Q: What surface of the target does the binder cover?

A: A face of beta strands and adjoining loops on a fibronectin type-III domain of human receptor-type tyrosine-protein phosphatase beta. The binder is a nanobody. Every structure and outcome here is computed, and none is measured.

Q: These are the starting sequences, numbered sequentially without an antibody scheme.

Target: VPDKVQGVSVSNSARSDYLRVSWVHATGDFDHYEVTIKNKNNFIQTKSIPKSENECVFVQLVPGRLYSVTVTTKSGQYEANEQGNGRTIPEPVKDLTLRN

Binder: EVQLVESGGGLVQPGGSLRLSCAASGVSLSYGTVGWFRQAPGKGREFVATHNYNSYDDRTNYADSVKGRFTISRDNAGNSVYLQMNSLRAEDTAVYYCLFQDVGDSPYYRSRQYWGQGTQVTVSS

Predicted structure:
């Protein structure tokens, strides 16, 4: 059974549409990570991340929304995971002169 | 140059206490994860404790084997991380490594993970 990651951290970098997920590398032998992000409205995305990396980003997210994140360490048929949470910044007012 | 320097290790009898310190330089401890990992001879590095801190997350986690005996803390003004270890056991013998992982401050800059060189803790009668 692989070790789970630790320190799952979710940061919005002061953005309303973006979350960065980072973690401390799992120890021991394992193949790769899978990172899953969800919100309460059945949104779900999963990314496969090589064992050499310890972060990934999700973009085009809904402003002001809480997301739950799971980082899973995969080793053959075995897995272990750890969770974190993050929230995008609410979009208080758009400035019509700064479109796009 | 970023450095994490551990201190406070040593030889202690079972049931004793030690306090490990980790002083950071070249980076200011801030939002992110601080932690302690350890490695016993012939074994892989294992998780001991983390403190995850940012605007939306303030969590402390401990390995089951150390819960109730060890306490992680951080002093951001003093740019340091601590591990108070009480009720030490022979199984706690290991090199203890300090960790800091920042959160990254924009889409263009990755988070960075920093490790210390380790401090030896030996629990023996």

What does tryptophan's smaller aromatic cousin tyrosine do to binding in place of the binder's Pro107?

A: The predicted effect is negative. This CDR3 proline rests against the target's Arg15 and Tyr18, and with tyrosine no reliable pose emerges. The loop may need proline's rigidity.

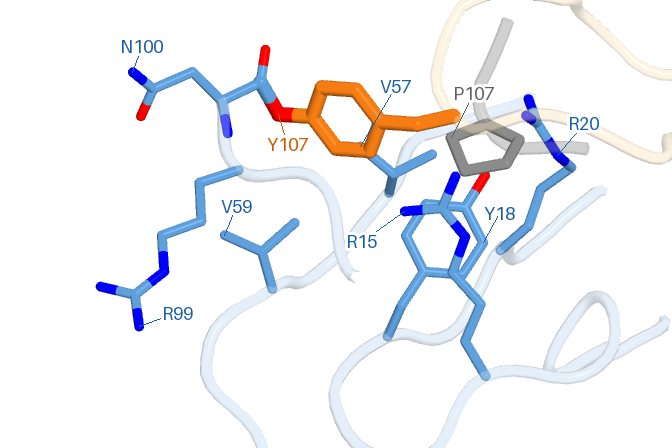
Tyrosine (orange) in place of Pro107 (gray), with target residues in blue, including Arg15 and Tyr18. Each close-up shows one of several predicted models, with close polar atoms joined by dashes; the discussion ignores those that don't recur across predictions.

Q: Do glutamate in place of Gln101 and valines in place of Pro107 and Gln113 hurt binding?

A: Yes, badly, in the prediction. Gln101 hydrogen-bonds to the target's Ser22 and Asn54 and touches Trp23, while Gln113 only grazes that patch. This CDR3 variant cannot be placed with confidence, and no single substitution can be blamed.

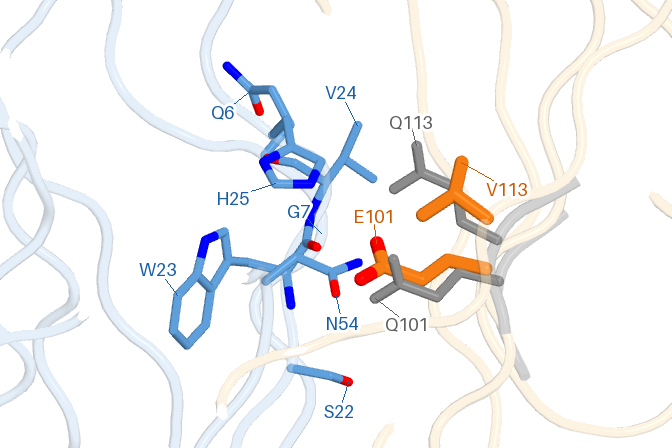
Glutamate at 101 and valine at 113, with target Ser22, Trp23, Val24 and Asn54.

Q: Does glutamine in place of Tyr56 undermine the current lead, still the starting design?

A: No, it is predicted to keep pace. In CDR2, tyrosine lies against the target's Arg87; glutamine meets Gly86 and hydrogen-bonds to Arg87's backbone. The binder's Gln101 loses Ser22 and Trp23. The ring seems dispensable, but the lead stays as it is.

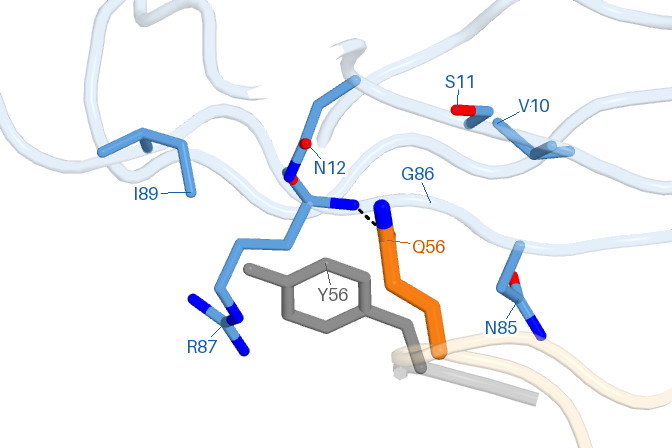
Glutamine in place of Tyr56, with target Gly86 and Arg87.

Q: Should asparagine in place of Thr50 be avoided?

A: Not necessarily; it is computed to be neutral. The pose shifts, and this CDR2 position brushes the target's Gly7 and Val8 instead of Gln6. The binder's Thr33 gains a hydrogen bond to Ser9, while its Asn52 loses Gly7 and Val8. Threonine stays.

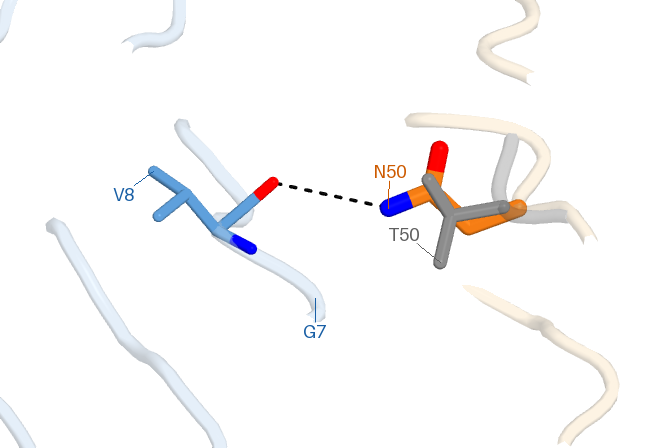
Asparagine in place of Thr50, with target Gly7 and Val8.

Q: Is there any binding penalty from arginine in place of Asn52?

A: None; it is a predicted bonus. Like asparagine, this CDR2 arginine touches the target's Gly7 and hydrogen-bonds to Val8's backbone. It also leans on Val8 and reaches Gln83's backbone, and the binder's Thr50 now bonds to Gln6. That reach may outweigh contacts lost by the binder's Phe37 and Gln101. This becomes the current lead.

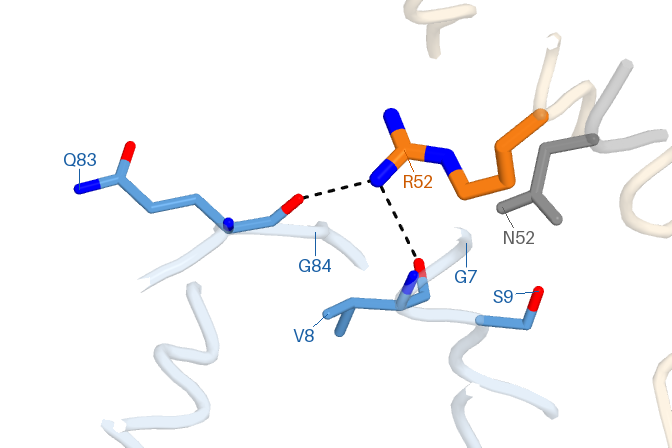
Arginine in place of Asn52, with target Gly7, Val8 and Gln83.

Q: What is the effect of glutamine in place of Val103?

A: Positive, by prediction, and it is carried forward. Either side chain only skims the target near Ser9 and Ser11. The gain may come through CDR3 neighbours: Gly104's backbone now hydrogen-bonds to the target's Ser13, and Asp105 bonds to Ser11.

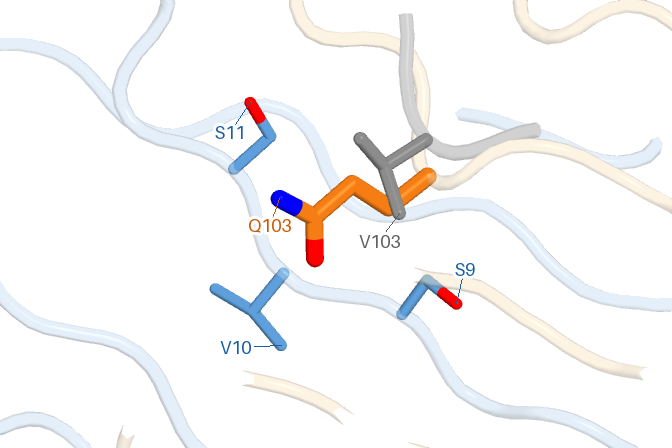
Glutamine in place of Val103, with target Ser9, Val10 and Ser11.

Q: Does phenylalanine in place of Gln101 hurt binding?

A: Yes, predicted binding falls. The ring covers the target's Ser22, Trp23 and Val24 but gives up glutamine's hydrogen bond to Trp23's backbone. The binder's Gln113 gains Val24 and His25, yet its Asn54 and Asp57 lose their bonds to Asn85. In this design, the losses apparently dominate.

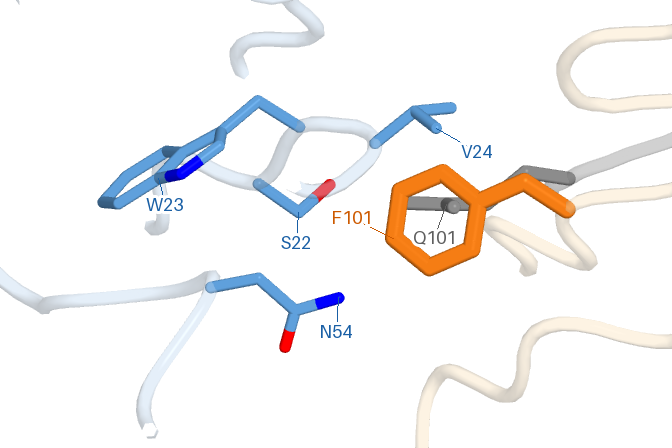
Phenylalanine in place of Gln101, with target Ser22, Trp23 and Val24.

Q: Do tyrosine in place of Arg59, isoleucine in place of Gly104 and arginine in place of Tyr109 undermine the current lead?

A: Yes, severely, as modelled. Arg59's salt bridge to the target's Glu82 disappears, as do Gly104's backbone bonds to Ser11 and Ser13. Position 109 stays marginal but puts a positive charge near the target's Arg20. Any of these could contribute.

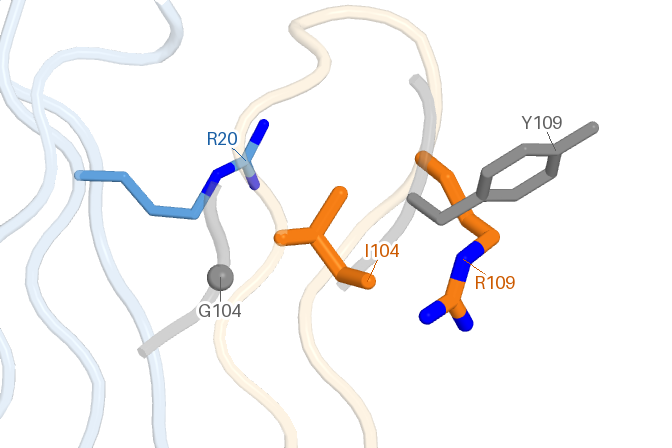
Isoleucine at 104 and arginine at 109, with target Arg20.

Q: Should phenylalanine in place of Gly104 be avoided?

A: Not necessarily; the prediction is neutral. Glycine's backbone bonds go, and the ring finds no lasting partner. Elsewhere contacts are traded, with the binder's Gln103 gaining a hydrogen bond to the target's Ser9. Glycine stays, though its bonds seem replaceable.

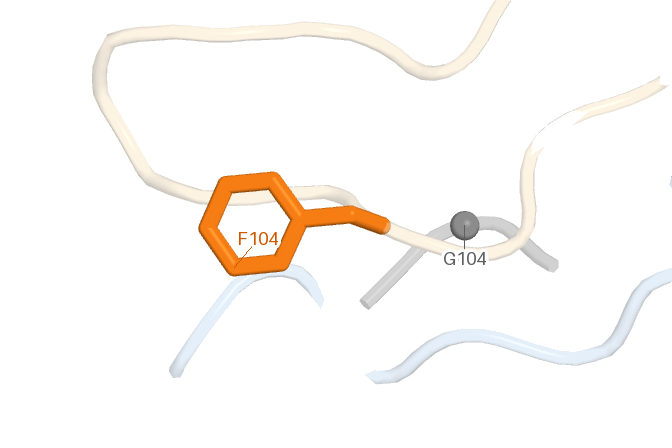
Phenylalanine in place of Gly104, with no target residue near enough to draw.

Q: Any penalty from glutamine in place of Tyr56, aspartate in place of Gly104 and tyrosine in place of Pro107?

A: Yes, a large predicted one. The originals meet the target at Gly86 and Arg87, at Ser11 and Ser13, and faintly at Ser13 and Arg20, respectively. The variant has no dependable pose. Tyrosine at 107 is a suspect from its earlier showing, but is not isolated here.

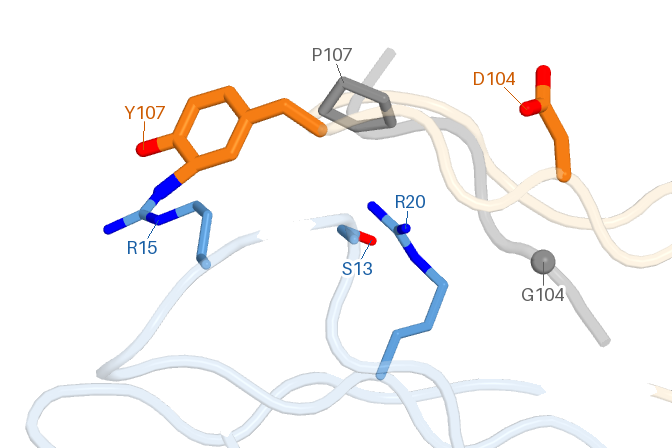
Tyrosine at 107 and aspartate at 104, with target Ser13, Arg15 and Arg20.

Q: What does glycine in place of Pro107 do to binding?

A: The computed effect is negative. Proline now only grazes the target's Ser13 and Arg20, and glycine grazes Ser13 and Ala14, so direct contact explains little. With both a large and a tiny replacement faring worse, proline probably matters for loop shape.

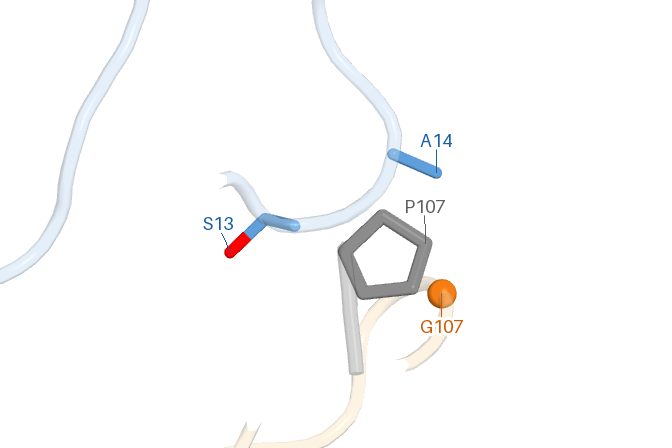
Glycine in place of Pro107, with target Ser13 and Ala14.

Q: Does asparagine in place of Gly32 hurt?

A: Yes, it is expected to hurt binding. This CDR1 position moves from slight to firmer contact with the target's Ser9, but the binder's Gln101 loses Trp23 and Val24, and its Asp57 loses Asn85. The added side chain may nudge the neighbouring loops aside.

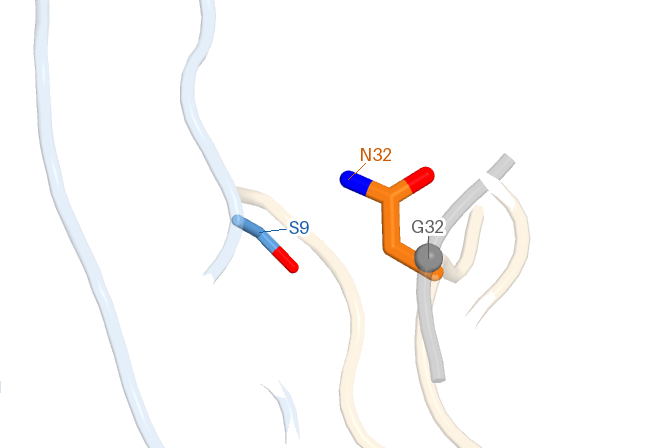
Asparagine in place of Gly32, with target Ser9.

Q: Does arginine in place of Tyr56 undermine the current lead?

A: Yes, heavily, in the prediction. Tyrosine sits against the target's Gly86 and Arg87, whereas arginine yields no credible pose. Since uncharged glutamine is tolerated in the starting design, repulsion from Arg87 is a plausible cause.

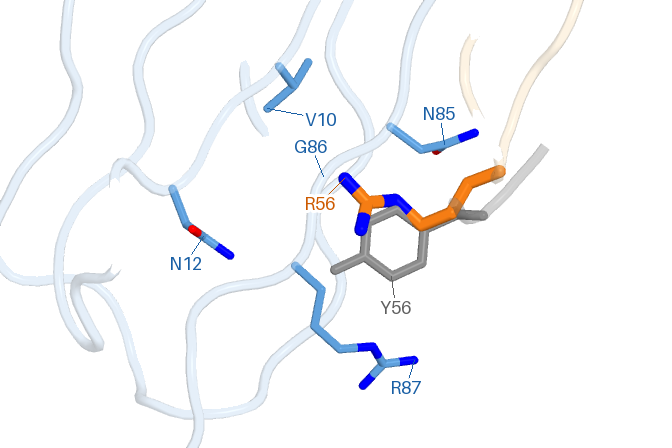
Arginine in place of Tyr56, with target Asn85, Gly86 and Arg87.

Q: Should arginine in place of Pro107, tryptophan in place of Tyr109 and serine in place of Arg110 be avoided?

A: As a set, yes; predicted binding drops sharply and the pose is uncertain. Positions 107 and 109 have little contact to lose, but serine cannot keep Arg110's salt bridges to the target's Glu53 and Glu55. Losing proline may also count.

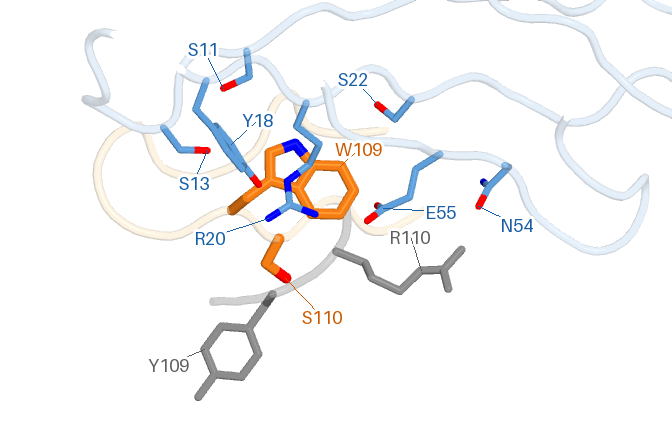
Tryptophan at 109 and serine at 110, with target Arg20 and Glu55.

Q: Any penalty from asparagine in place of Arg52, leucine in place of Tyr56 and phenylalanine in place of Gln101?

A: None; together they are a predicted bonus and become the current lead. Asn52 keeps the contact with the target's Gly7 and the bond to Val8's backbone. Leu56 lies on Asn85 and Gly86 rather than Gly86 and Arg87, and Phe101 covers Ser22, Trp23 and Val24. The binder's Asp57 gains Gly84 and a bond to Asn85's backbone. Phenylalanine fares worse on its own, so the altered CDR2 may let both loops settle at once.

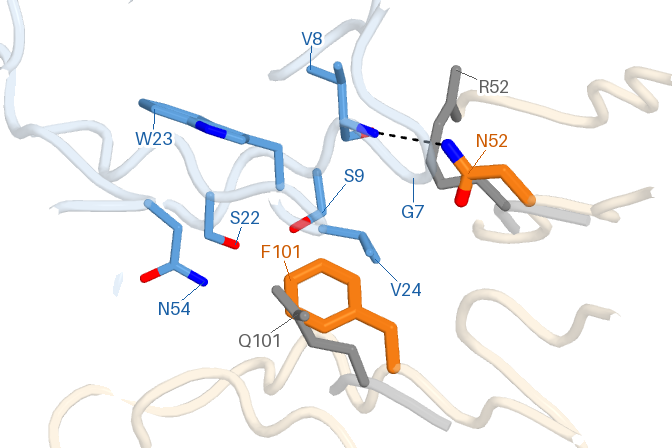
Phenylalanine at 101 and asparagine at 52, with target Gly7, Val8, Ser22, Trp23 and Val24.

Q: What is the effect of aspartate in place of Ser55, lysine in place of Asp102 and phenylalanine in place of Gly104?

A: Neutral, by prediction, so none is kept. Positions 55 and 102 make no persistent contact before or after, and 104 loses only a faint touch on the target's Ser11. Lying off the interface probably explains the tolerance.

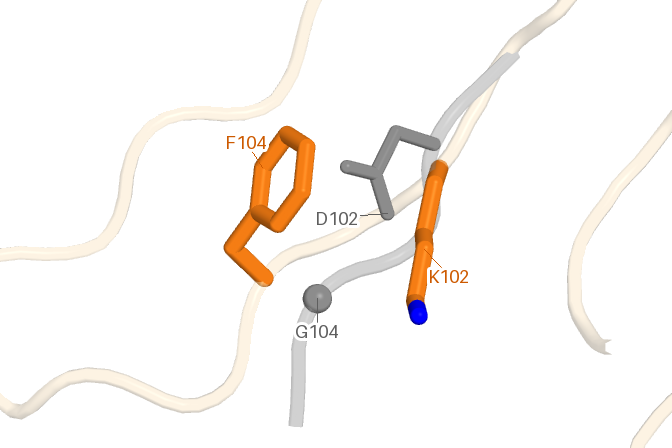
Phenylalanine at 104 and lysine at 102, with no target residue near enough to draw.

Q: Do aspartate in place of Ser28, phenylalanine in place of Gly104 and asparagine in place of Ser106 hurt?

A: No, predicted binding is essentially unchanged. Position 28 in CDR1 stays clear of the target, and the other two merely brush its Arg20. The binder's Asp105 gains Ser11 and Ser13, while its Asn52 loses the bond to Val8. The lead stands.

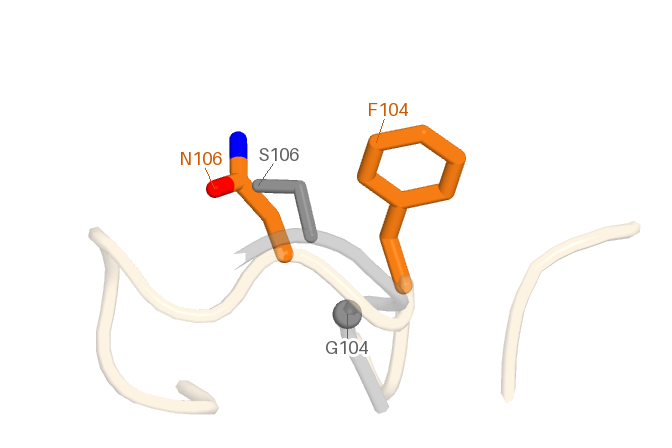
Asparagine at 106 and phenylalanine at 104, with no target residue near enough to draw.

Q: Does glutamine in place of Phe101 undermine the current lead?

A: Yes, as computed, it does. Glutamine still touches the target's Trp23 and Val24 and bonds to Val24's backbone, but Ser22 is uncovered. The binder's Gln103 loses Ser9, and its Gln113 loses Val24 and His25. With Asn52 and Leu56 present, the preference at 101 is reversed.

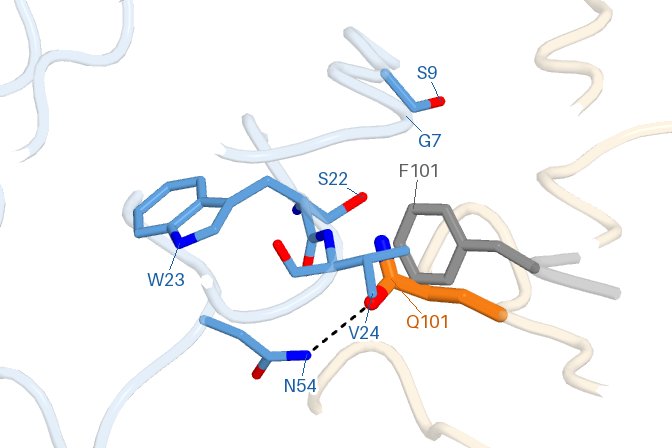
Glutamine in place of Phe101, with target Ser22, Trp23 and Val24.

Q: Should valine in place of Phe101 be avoided?

A: Yes, predicted binding drops steeply, and no trustworthy pose remains. Valine is probably too short to span the target's Ser22, Trp23 and Val24, and it lacks glutamine's hydrogen-bonding side chain.

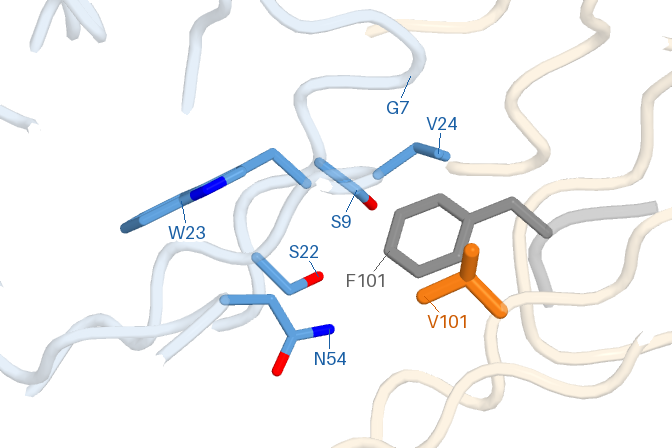
Valine in place of Phe101, with target Ser22, Trp23 and Val24.

Q: Which design is best overall?

A: The one with leucine in place of Tyr56, phenylalanine in place of Gln101 and glutamine in place of Val103. It is predicted to bind far better than the start, with moderate confidence in the interface.

Its sequence: EVQLVESGGGLVQPGGSLRLSCAASGVSLSYGTVGWFRQAPGKGREFVATHNYNSLDDRTNYADSVKGRFTISRDNAGNSVYLQMNSLRAEDTAVYYCLFFDQGDSPYYRSRQYWGQGTQVTVSS

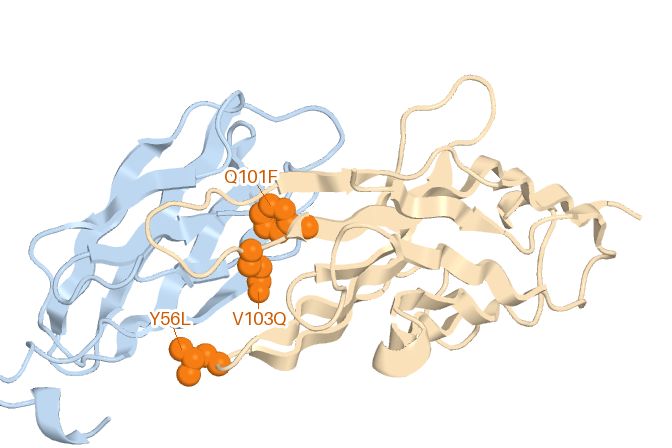
The final complex, with the target pale blue, the binder pale orange and the side chains that differ from the start as orange spheres.

Q: What does this target want from a binder?

A: The predictions favor covering the target's Ser22, Trp23 and Val24 with phenylalanine at 101, flanked by the binder's Leu99 and Gln113, provided CDR2 carries Asn52 and Leu56. They favor polar side chains along the target's Gln6 to Ser9, supplied by the binder's Thr50, Asn52, Asn61 and Gln103. Near the target's Gly84 to Arg87, they favor an uncharged residue at 56 beside a hydrogen-bonding Asp57.

They disfavor arginine at 56, valine at 101, asparagine at 32 and replacing Pro107. Designs that remove Arg59 or Arg110 also fare poorly, though only tried alongside other substitutions. Binder positions 28, 55, 102, 104 and 106 tolerate some changes without predicted gain.